Binder design against a Methylobacteriaceae peptidoglycan endopeptidase

The starting design is an 82-residue helical minibinder that rests its first, third and fourth helices against strands and loops of its target, a peptidoglycan endopeptidase from Methylobacteriaceae. All structures and outcomes here are computed, not measured.

Target sequence: MATRPTRAEWREIPAPVGGALALMGKVAGAETHCGVYLAQDGGLILQTDERHGVLLDPPLELATARRWRLTYLIPS

Starting design: MKKSPIEFFAEAIRQVVEQNRANGGLSEEDIEEKLREILKKHFSDEAVDLMMEFYHILKNGLKTEEGRQKLVKLIKELEKLQ

Computed backbone of the complex, before any changes:
Amino acid sequence: MATRPTRAEWREIPAPVGGALALMGKVAGAETHCGVYLAQDGGLILQTDERHGVLLDPPLELATARRWRLTYLIPS
Amino acid sequence: MKKSPIEFFAEAIRQVVEQNRANGGLSEEDIEEKLREILKKHFSDEAVDLMMEFYHILKNGLKTEEGRQKLVKLIKELEKLQ
């Protein structure tokens, strides 16, 4: 992720809504991945990974299997 | 229970990507072509173009603020297609 979203453009929300930006990584503030939350099938994160292409995963699986912290943002 | 355009799009992406990985033979360009072929059966050419723009931003555009803003805007446009 080349630039982190700024507080001037984005605000953090405690629970995701459809279309929210999702920042992901092992360390908050140093996230390595960015995706979008889709409100389908109980919630899915749509993201891309240069090695794996396009991925669709539940937030819980990303948090548990990959041990990622997820931060959700919507436009200010 | 009708699927929204974004739900259909997400499922189509999942199907093409998983089939491609299981088969091991398709480039990302081939994935995009197959994705467009699936979407054309259910959506207008204009809607498919929006969905493919969204896909391209996902692949390349989320690293910048401009791309992230574009993605959110496109999600809103896709939700209006219902």
């Amino acid at each position: 992720m080349a630039t982190r979203p700024t507080r001037a453009e984005w605000r953090e929300i405690p629970a995701p809504v459809g279309g929210a930006l999702a920042l992901m990584g092992k360390v908050a503030g140093a996230e390595t991945h960015c995706g979008v939350y889709l409100a389908q099938d109980g919630g899915l994160i749509l993201q891309t990974d240069e090695r794996h292409g396009v991925l669709l995963d539940p937030p819980l699986e990303l948090a548990t299997a990959r041990r990622w912290r997820l931060t959700y943002l919507i436009p200010s | 229970m009708k699927k929204s355009p974004i739900e259909f799009f997400a499922e189509a992406i999942r199907q093409v990507v998983e089939q491609n990985r299981a088969n091991g033979g398709l480039s990302e360009e081939d994935i995009e072509e197959k994705l467009r072929e699936i979407l054309k059966k259910h959506f207008s050419d204009e809607a498919v173009d929006l969905m493919m723009e969204f896909y391209h931003i996902l692949k390349n555009g989320l690293k910048t603020e401009e791309g992230r803003q574009k993605l959110v805007k496109l999600i809103k446009e896709l939700e209006k297609l219902q």

The binder's helices 1 and 3 cover a hydrophobic patch around target Leu46 and Val54, while helix 4 lies against target Pro5, Trp10, Leu21 and Val36. Each round mutates the running best, initially this design. Residues belong to the binder unless labelled as the target's.

1. Leu39→Val and Glu79→Ile change residues without lasting target contacts. Arg68→Met replaces a helix 4 arginine that hydrogen-bonds to target Thr3 and touches target Pro5, Trp10 and Leu21. Does predicted binding get worse or better? Result: Better, most likely, and all three mutations are carried forward. The binder shifts, with Met68 against target Leu23, Ile79 against target Pro75, and Glu7 against target Gly18 and Gly19. Hydrophobic side chains may suit helix 4's nonpolar neighbours better than charged ones, though no mutation is tested alone.

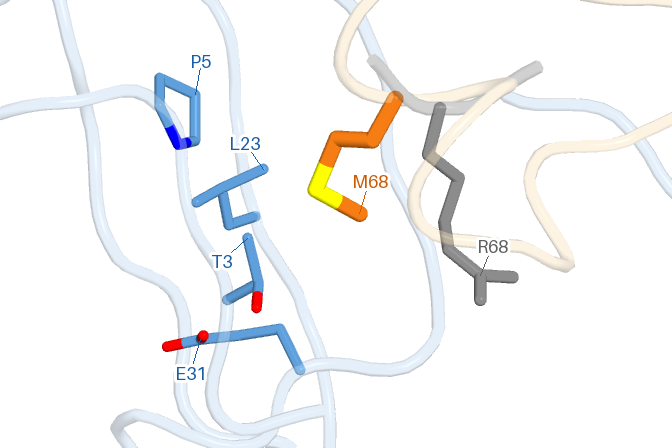
Arg68→Met near target Thr3, Pro5 and Leu23, with the old binder overlaid on the new pose, the old side chain gray, the new one orange and target residues blue. Dashes in these pictures mark polar contacts in a single prediction; the text follows the consensus of the predictions, so the two can differ.

2. Glu7→Asp shortens the helix 1 residue lying on target Gly18 and Gly19. Lys59→Glu reverses a helix 3 charge that grazes target Thr48. True or false: the binder is no longer predicted to bind as well as the running best. Result: True, it is expected to bind far less well. No reliable placement emerges. Aspartate may fall short of the glycines, or Glu59 may be repelled by the target's acidic Asp49 and Glu50.

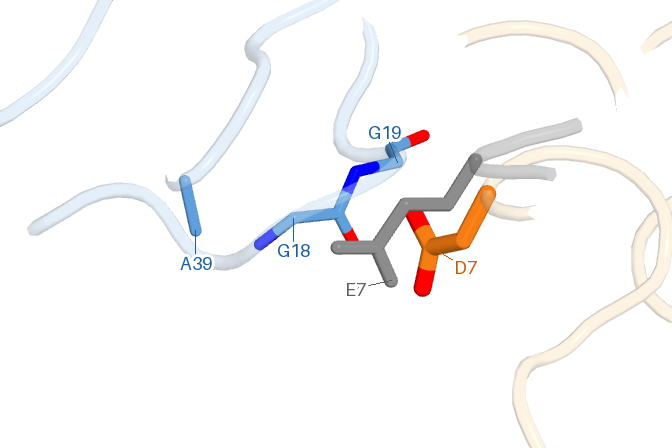
Glu7→Asp, overlaid on the earlier pose, near target Gly18, Gly19 and Ala39.

3. Glu7→His, Arg14→Asn and Val17→Met all alter helix 1. Glu7 meets the target's glycines, and Val17 touches target Val54. Arg14 lies across target Leu38 and Leu56, hydrogen-bonds to target Gln40 and forms a salt bridge with target Asp41. Would you keep this variant or drop it? Result: Drop it; predicted binding suffers greatly. The binder's position becomes uncertain. Asparagine lacks arginine's reach and charge, a plausible cause, although the other mutations may contribute.

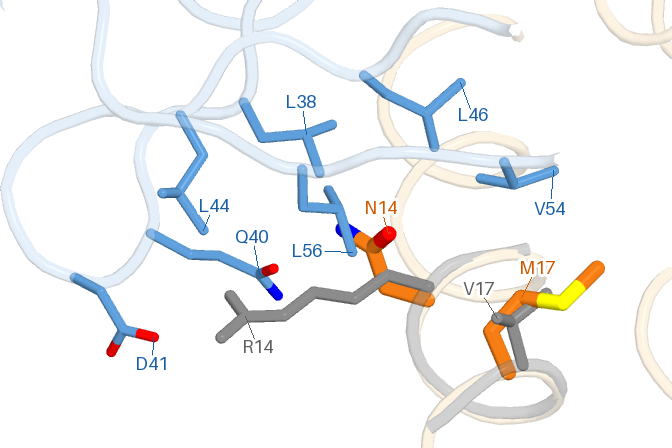
Arg14→Asn and Val17→Met, overlaid on the earlier pose, with target Gln40, Asp41, Val54 and Leu56.

4. Ala10→Ile enlarges a helix 1 residue seated on target Val36 and Leu38. Gln69→Thr changes a helix 4 residue that brushes target Thr3 and Arg4. Does the pair disrupt association with the target? Result: Yes, modelled association is severely disrupted. No dependable pose is found. Alanine may let the helix approach the target's strand more closely than branched isoleucine allows, but Thr69 cannot be cleared.

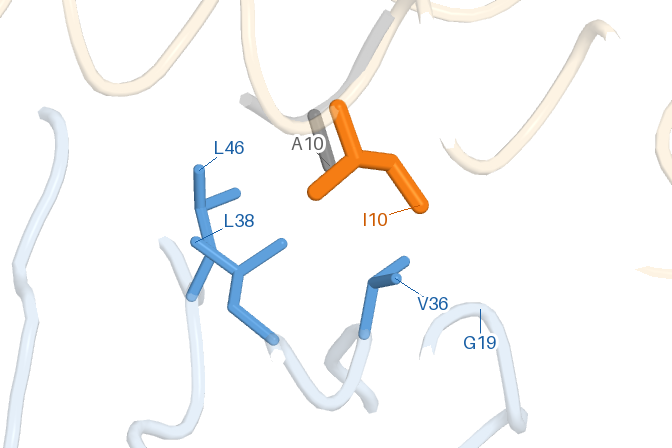
Ala10→Ile, overlaid on the earlier pose, beside target Val36, Leu38 and Leu46.

5. Glu7→Pro alters the contact with the target's glycines, Phe54→Tyr a helix 3 contact with target Val36, and Leu71→Val a helix 4 contact with target Cys34. Is the target held more firmly than by the running best? Result: No, far less firmly in the prediction. The variant cannot be placed with confidence. Each mutation is suspect: proline can distort a helix, tyrosine brings a hydroxyl to a nonpolar contact, and valine has less reach than leucine.

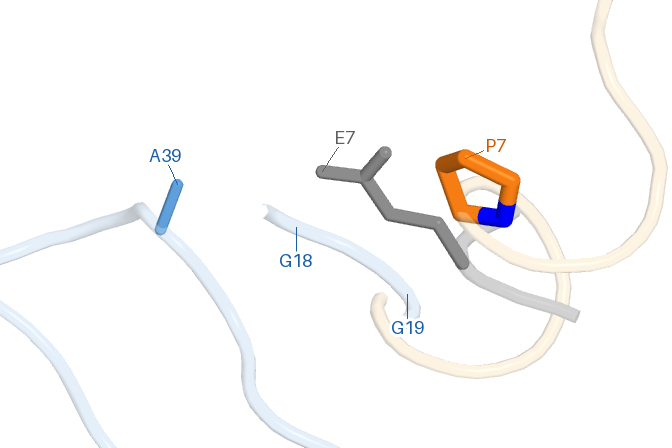
Glu7→Pro with target Gly18, Gly19 and Ala39.

6. Phe54→Met removes the ring resting on target Val36, and Lys76→Phe replaces a helix 4 lysine touching target Glu9. Does binding get worse or better? Result: Much worse, the prediction suggests. Without a trustworthy pose, there are no new contacts to inspect. Phenylalanine probably suits the acidic neighbour less than lysine does, and methionine may not reproduce the ring's packing.

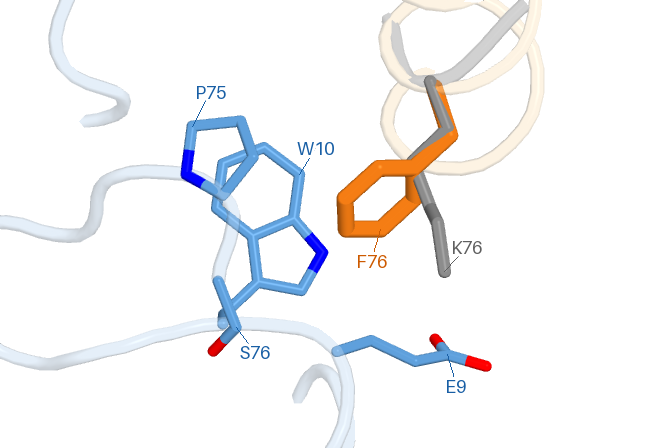
Lys76→Phe, overlaid on the earlier pose, near target Glu9, Trp10 and Pro75.

7. Phe54→Ser puts a small polar residue in place of the ring on target Val36. Glu65→Asp shortens a helix 4 residue touching target Thr3. True or false: this variant no longer binds as well as the running best. Result: True, it is predicted to bind less well. Asp65 still touches target Thr3, but Ser54 makes no lasting contact, and Lys63 loses its salt bridge to target Glu50. The missing hydrophobic contact at position 54 seems the likelier cause.

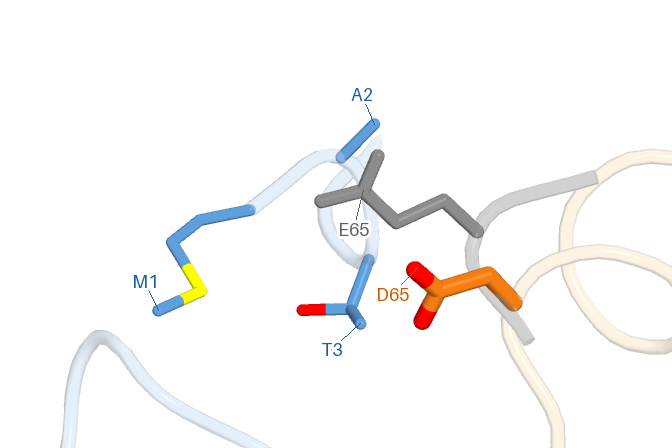
Glu65→Asp beside target Met1, Ala2 and Thr3.

8. Arg21→Phe replaces a helix 1 residue that hydrogen-bonds to the backbone of target Val54. Leu58→Met changes a helix 3 residue whose own backbone hydrogen-bonds to target Thr48. Would you keep the variant or drop it? Result: Keep it; computed binding improves, making this the running best. Met58 reaches target Cys34 and Leu46, while Phe21 has no consistent partner. Flexible methionine may fit this hydrophobic surface better, though the gain belongs to the pair.

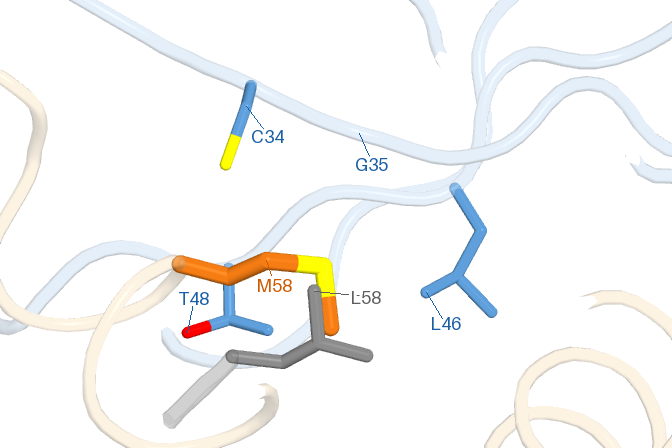
Leu58→Met among target Cys34, Gly35, Leu46 and Thr48.

9. Val17→Asn changes the residue against target Val54, and Gln69→Phe one that only skims target Thr3. Do they disrupt association? Result: Yes, predicted association is badly disrupted. Asn17 hardly reaches target Val54, Phe69 makes no stable contact, and Lys59 leaves target Glu50. A polar amide is probably a poor substitute in a valine-to-valine contact.

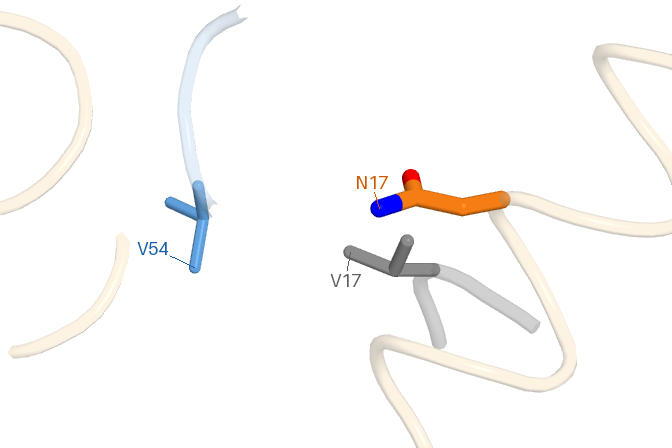
Val17→Asn next to target Val54.

10. Lys59→Gln neutralizes a residue that now touches target Glu50, while Gln69→Phe again replaces the glutamine skimming target Thr3. Does this leave the target bound more firmly than the running best does? Result: Yes, more firmly, as modelled, and both mutations join the running best. Gln59 brushes target Gly53 and Val54, and Phe69 settles against target Ala2, Thr3 and Pro5. Ring packing on this N-terminal segment may help, though Gln59 could matter too. Since Phe69 is tolerated here, Asn17 looks the likelier culprit in round 9.

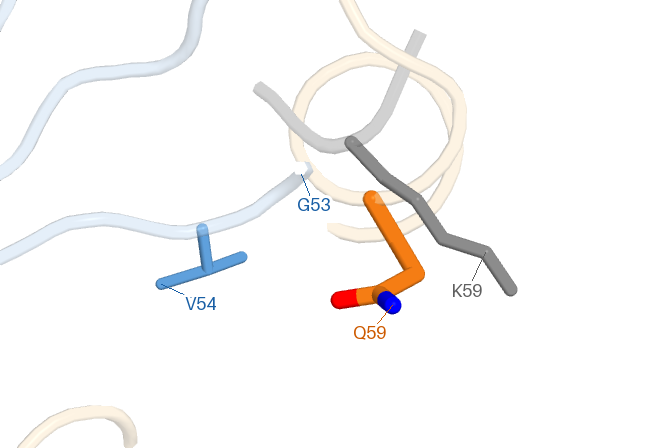
Lys59→Gln near target Gly53 and Val54, with the old binder overlaid on the new pose.

11. Ala10→Ile adds bulk against target Val36 and Leu38. Lys76→Gln replaces a lysine that now forms a salt bridge with target Glu9 and leans on target Trp10. Does predicted binding get worse or better? Result: Far worse, most likely. No convincing pose emerges. The echo of round 4 suggests crowding at position 10, and losing the positive charge may add to the cost.

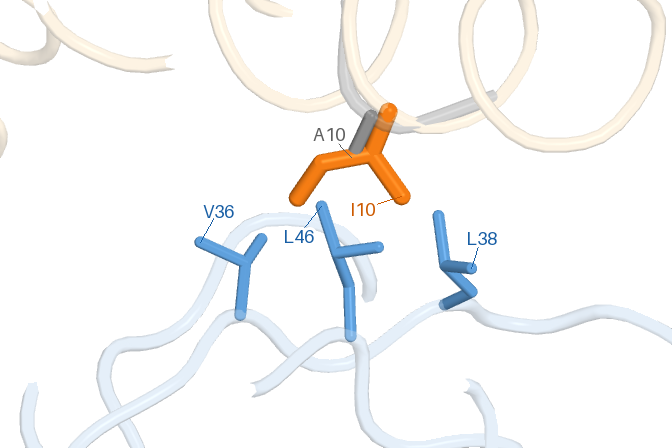
Ala10→Ile, overlaid on the earlier pose, with target Val36, Leu38 and Leu46.

12. Ile13→Val trims a helix 1 residue touching target Leu46. His56→Gln in helix 3 and Gly67→Ala in helix 4 change residues with no regular target partner. True or false: the variant binds less well than the running best. Result: False; it is predicted to bind about as well, and the running best is unchanged. Val13 touches target Leu46 and Val54, while Gln56 and Ala67 stay out of contact. A slightly smaller hydrophobic residue apparently suffices at position 13.

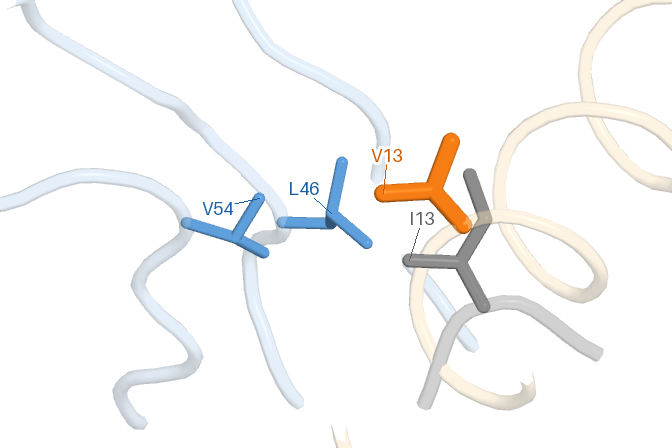
Ile13→Val with target Leu46 and Val54.

13. Leu71→Ala and Ile75→Ala shorten helix 4 residues, the first lying on target Cys34 and the second on target Leu21 and Val36. Would you keep this variant or drop it? Result: Drop it; modelled binding suffers heavily. Ala71 only grazes target Cys34, and Ala75 only grazes target Trp10. Alanine favors helices, so lost hydrophobic packing is a likelier explanation than a broken helix.

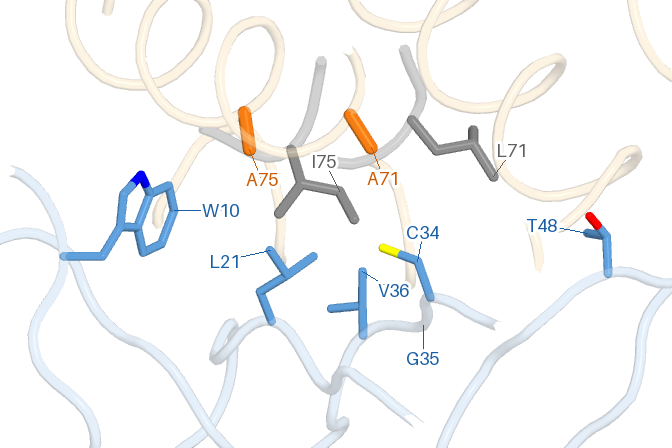
Leu71→Ala and Ile75→Ala facing target Trp10, Leu21, Cys34 and Val36.

14. Arg14→Ala removes the side chain that bonds with target Gln40 and Asp41 and covers target Leu38, Leu44 and Leu56. Met68→Glu changes a residue now lying along target Glu31 to Cys34, and Leu71→Glu another touching target Cys34. Is association disrupted? Result: Yes, severely so in the prediction. The binder shifts, Ala14 just brushes target Leu46 and Leu56, and neither glutamate holds a contact. Both the loss of arginine and the cost of burying acidic groups could contribute.

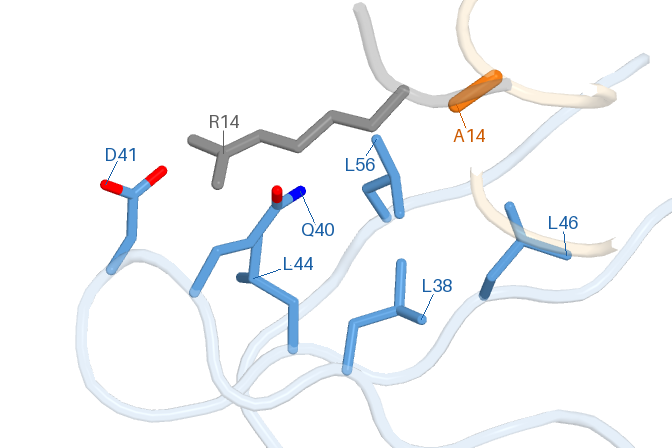
Arg14→Ala with target Leu38, Gln40, Asp41, Leu44 and Leu56.

15. Glu7→Thr changes the residue on target Gly18 and Gly19. Glu65→Gln neutralizes one that now forms a salt bridge with target Arg4. Is the target bound more firmly than by the running best? Result: No, it is expected to be bound far less firmly. Thr7 hydrogen-bonds to the backbone of target Gly19, but Gln65 merely skims the target's N-terminus, and Glu11 stops packing against target Gln40. The new hydrogen bond apparently cannot repay the lost charge pairing and packing.

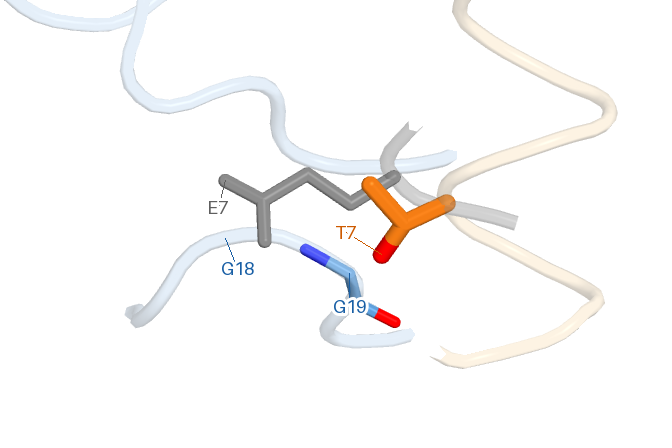
Glu7→Thr beside target Gly18 and Gly19.

16. Glu11→Asp shortens a helix 1 residue that touches target Leu38 and hydrogen-bonds to target Gln40. Glu33→Gln in helix 2 and Ala47→Val in helix 3 alter residues outside the interface. Does predicted binding get worse or better? Result: Much worse, most likely. The binder adopts a different pose in which none of the new residues engages the target consistently. Aspartate may be too short, though the other mutations could disturb the binder's fold.

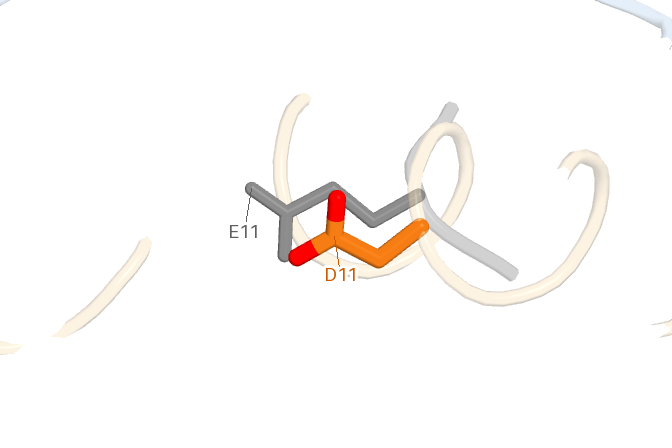
Glu11→Asp, with the old binder overlaid on the new pose and no target residue near enough to draw.

17. Met58→Tyr enlarges the residue now lying along target Leu46, Gln47 and Thr48. Lys76→Asn replaces the partner of target Glu9 and Trp10. True or false: the binder no longer binds as well as the running best. Result: True, computed binding is far weaker. In a different pose, Tyr58 retains those neighbours, adds target Val54 and hydrogen-bonds to the target's backbone, while Asn76 only brushes target Gly18 and Gly19. Tyrosine's added contacts do not explain the decline; its bulk or the lost salt bridge may displace the binder.

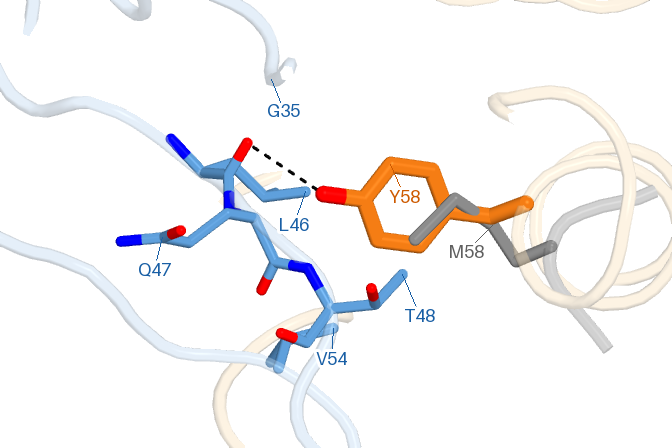
Met58→Tyr near target Leu46, Gln47, Thr48 and Val54, with the old binder overlaid on the new pose.

18. Ala10→Ile, at the contact with target Val36 and Leu38, comes with Thr64→Ser in a loop and Lys73→Glu in helix 4, where neither old residue has a lasting target contact. Would you keep the variant or drop it? Result: Drop it; predicted binding suffers greatly. The binder sits differently, with Ile10 on target Leu46, Val54 and Leu56, Ser64 out of contact and Glu73 grazing target Pro75. Ile10 has now fared badly with three sets of companions, suggesting that its original site has no room for it.

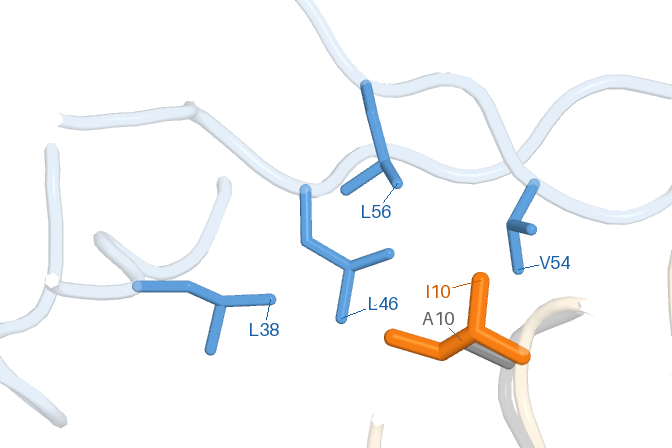
Ala10→Ile near target Leu38, Leu46, Val54 and Leu56, with the old binder overlaid on the new pose.

The best design overall comes from round 10 and carries Arg21→Phe, Leu39→Val, Leu58→Met, Lys59→Gln, Arg68→Met, Gln69→Phe and Glu79→Ile. Its interface is confidently modelled, and it is predicted to bind far better than the starting design.

Final design: MKKSPIEFFAEAIRQVVEQNFANGGLSEEDIEEKLREIVKKHFSDEAVDLMMEFYHIMQNGLKTEEGMFKLVKLIKELIKLQ

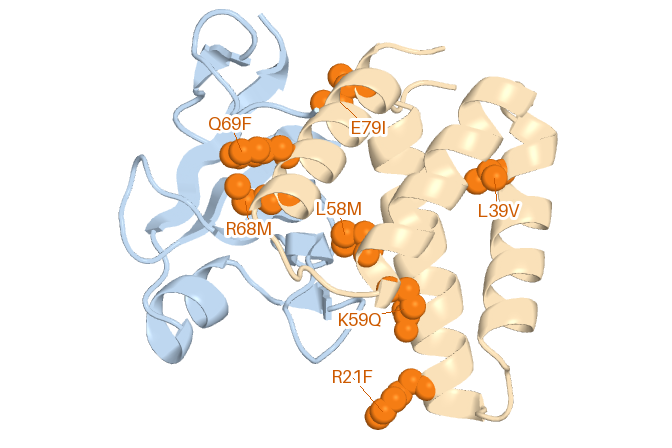
The whole final complex, with the target pale blue, the binder pale orange and side chains that differ from the start as orange spheres.

The predictions favor hydrophobic cover over the target's strands: Phe54 and Met58 around target Leu46, Met68 and Leu71 at target Cys34, and Ile75 on target Leu21 and Val36. Phe69 and Ile79 extend that cover to target Pro5 and Pro75, respectively. Along helix 1, they favor small alanine at position 10, isoleucine or valine at 13, and valine at 17.

Around this core, they favor long charged side chains: Arg14 for target Asp41, Glu65 for target Arg4, Lys76 for target Glu9, Glu11 for target Gln40, and Glu7 over target Gly18 and Gly19. Because mutations come in groups, each preference is an inference. On that basis, the predictions argue against bulk at position 10, small or charged replacements in the hydrophobic core, and shortening or neutralizing the charged residues around it.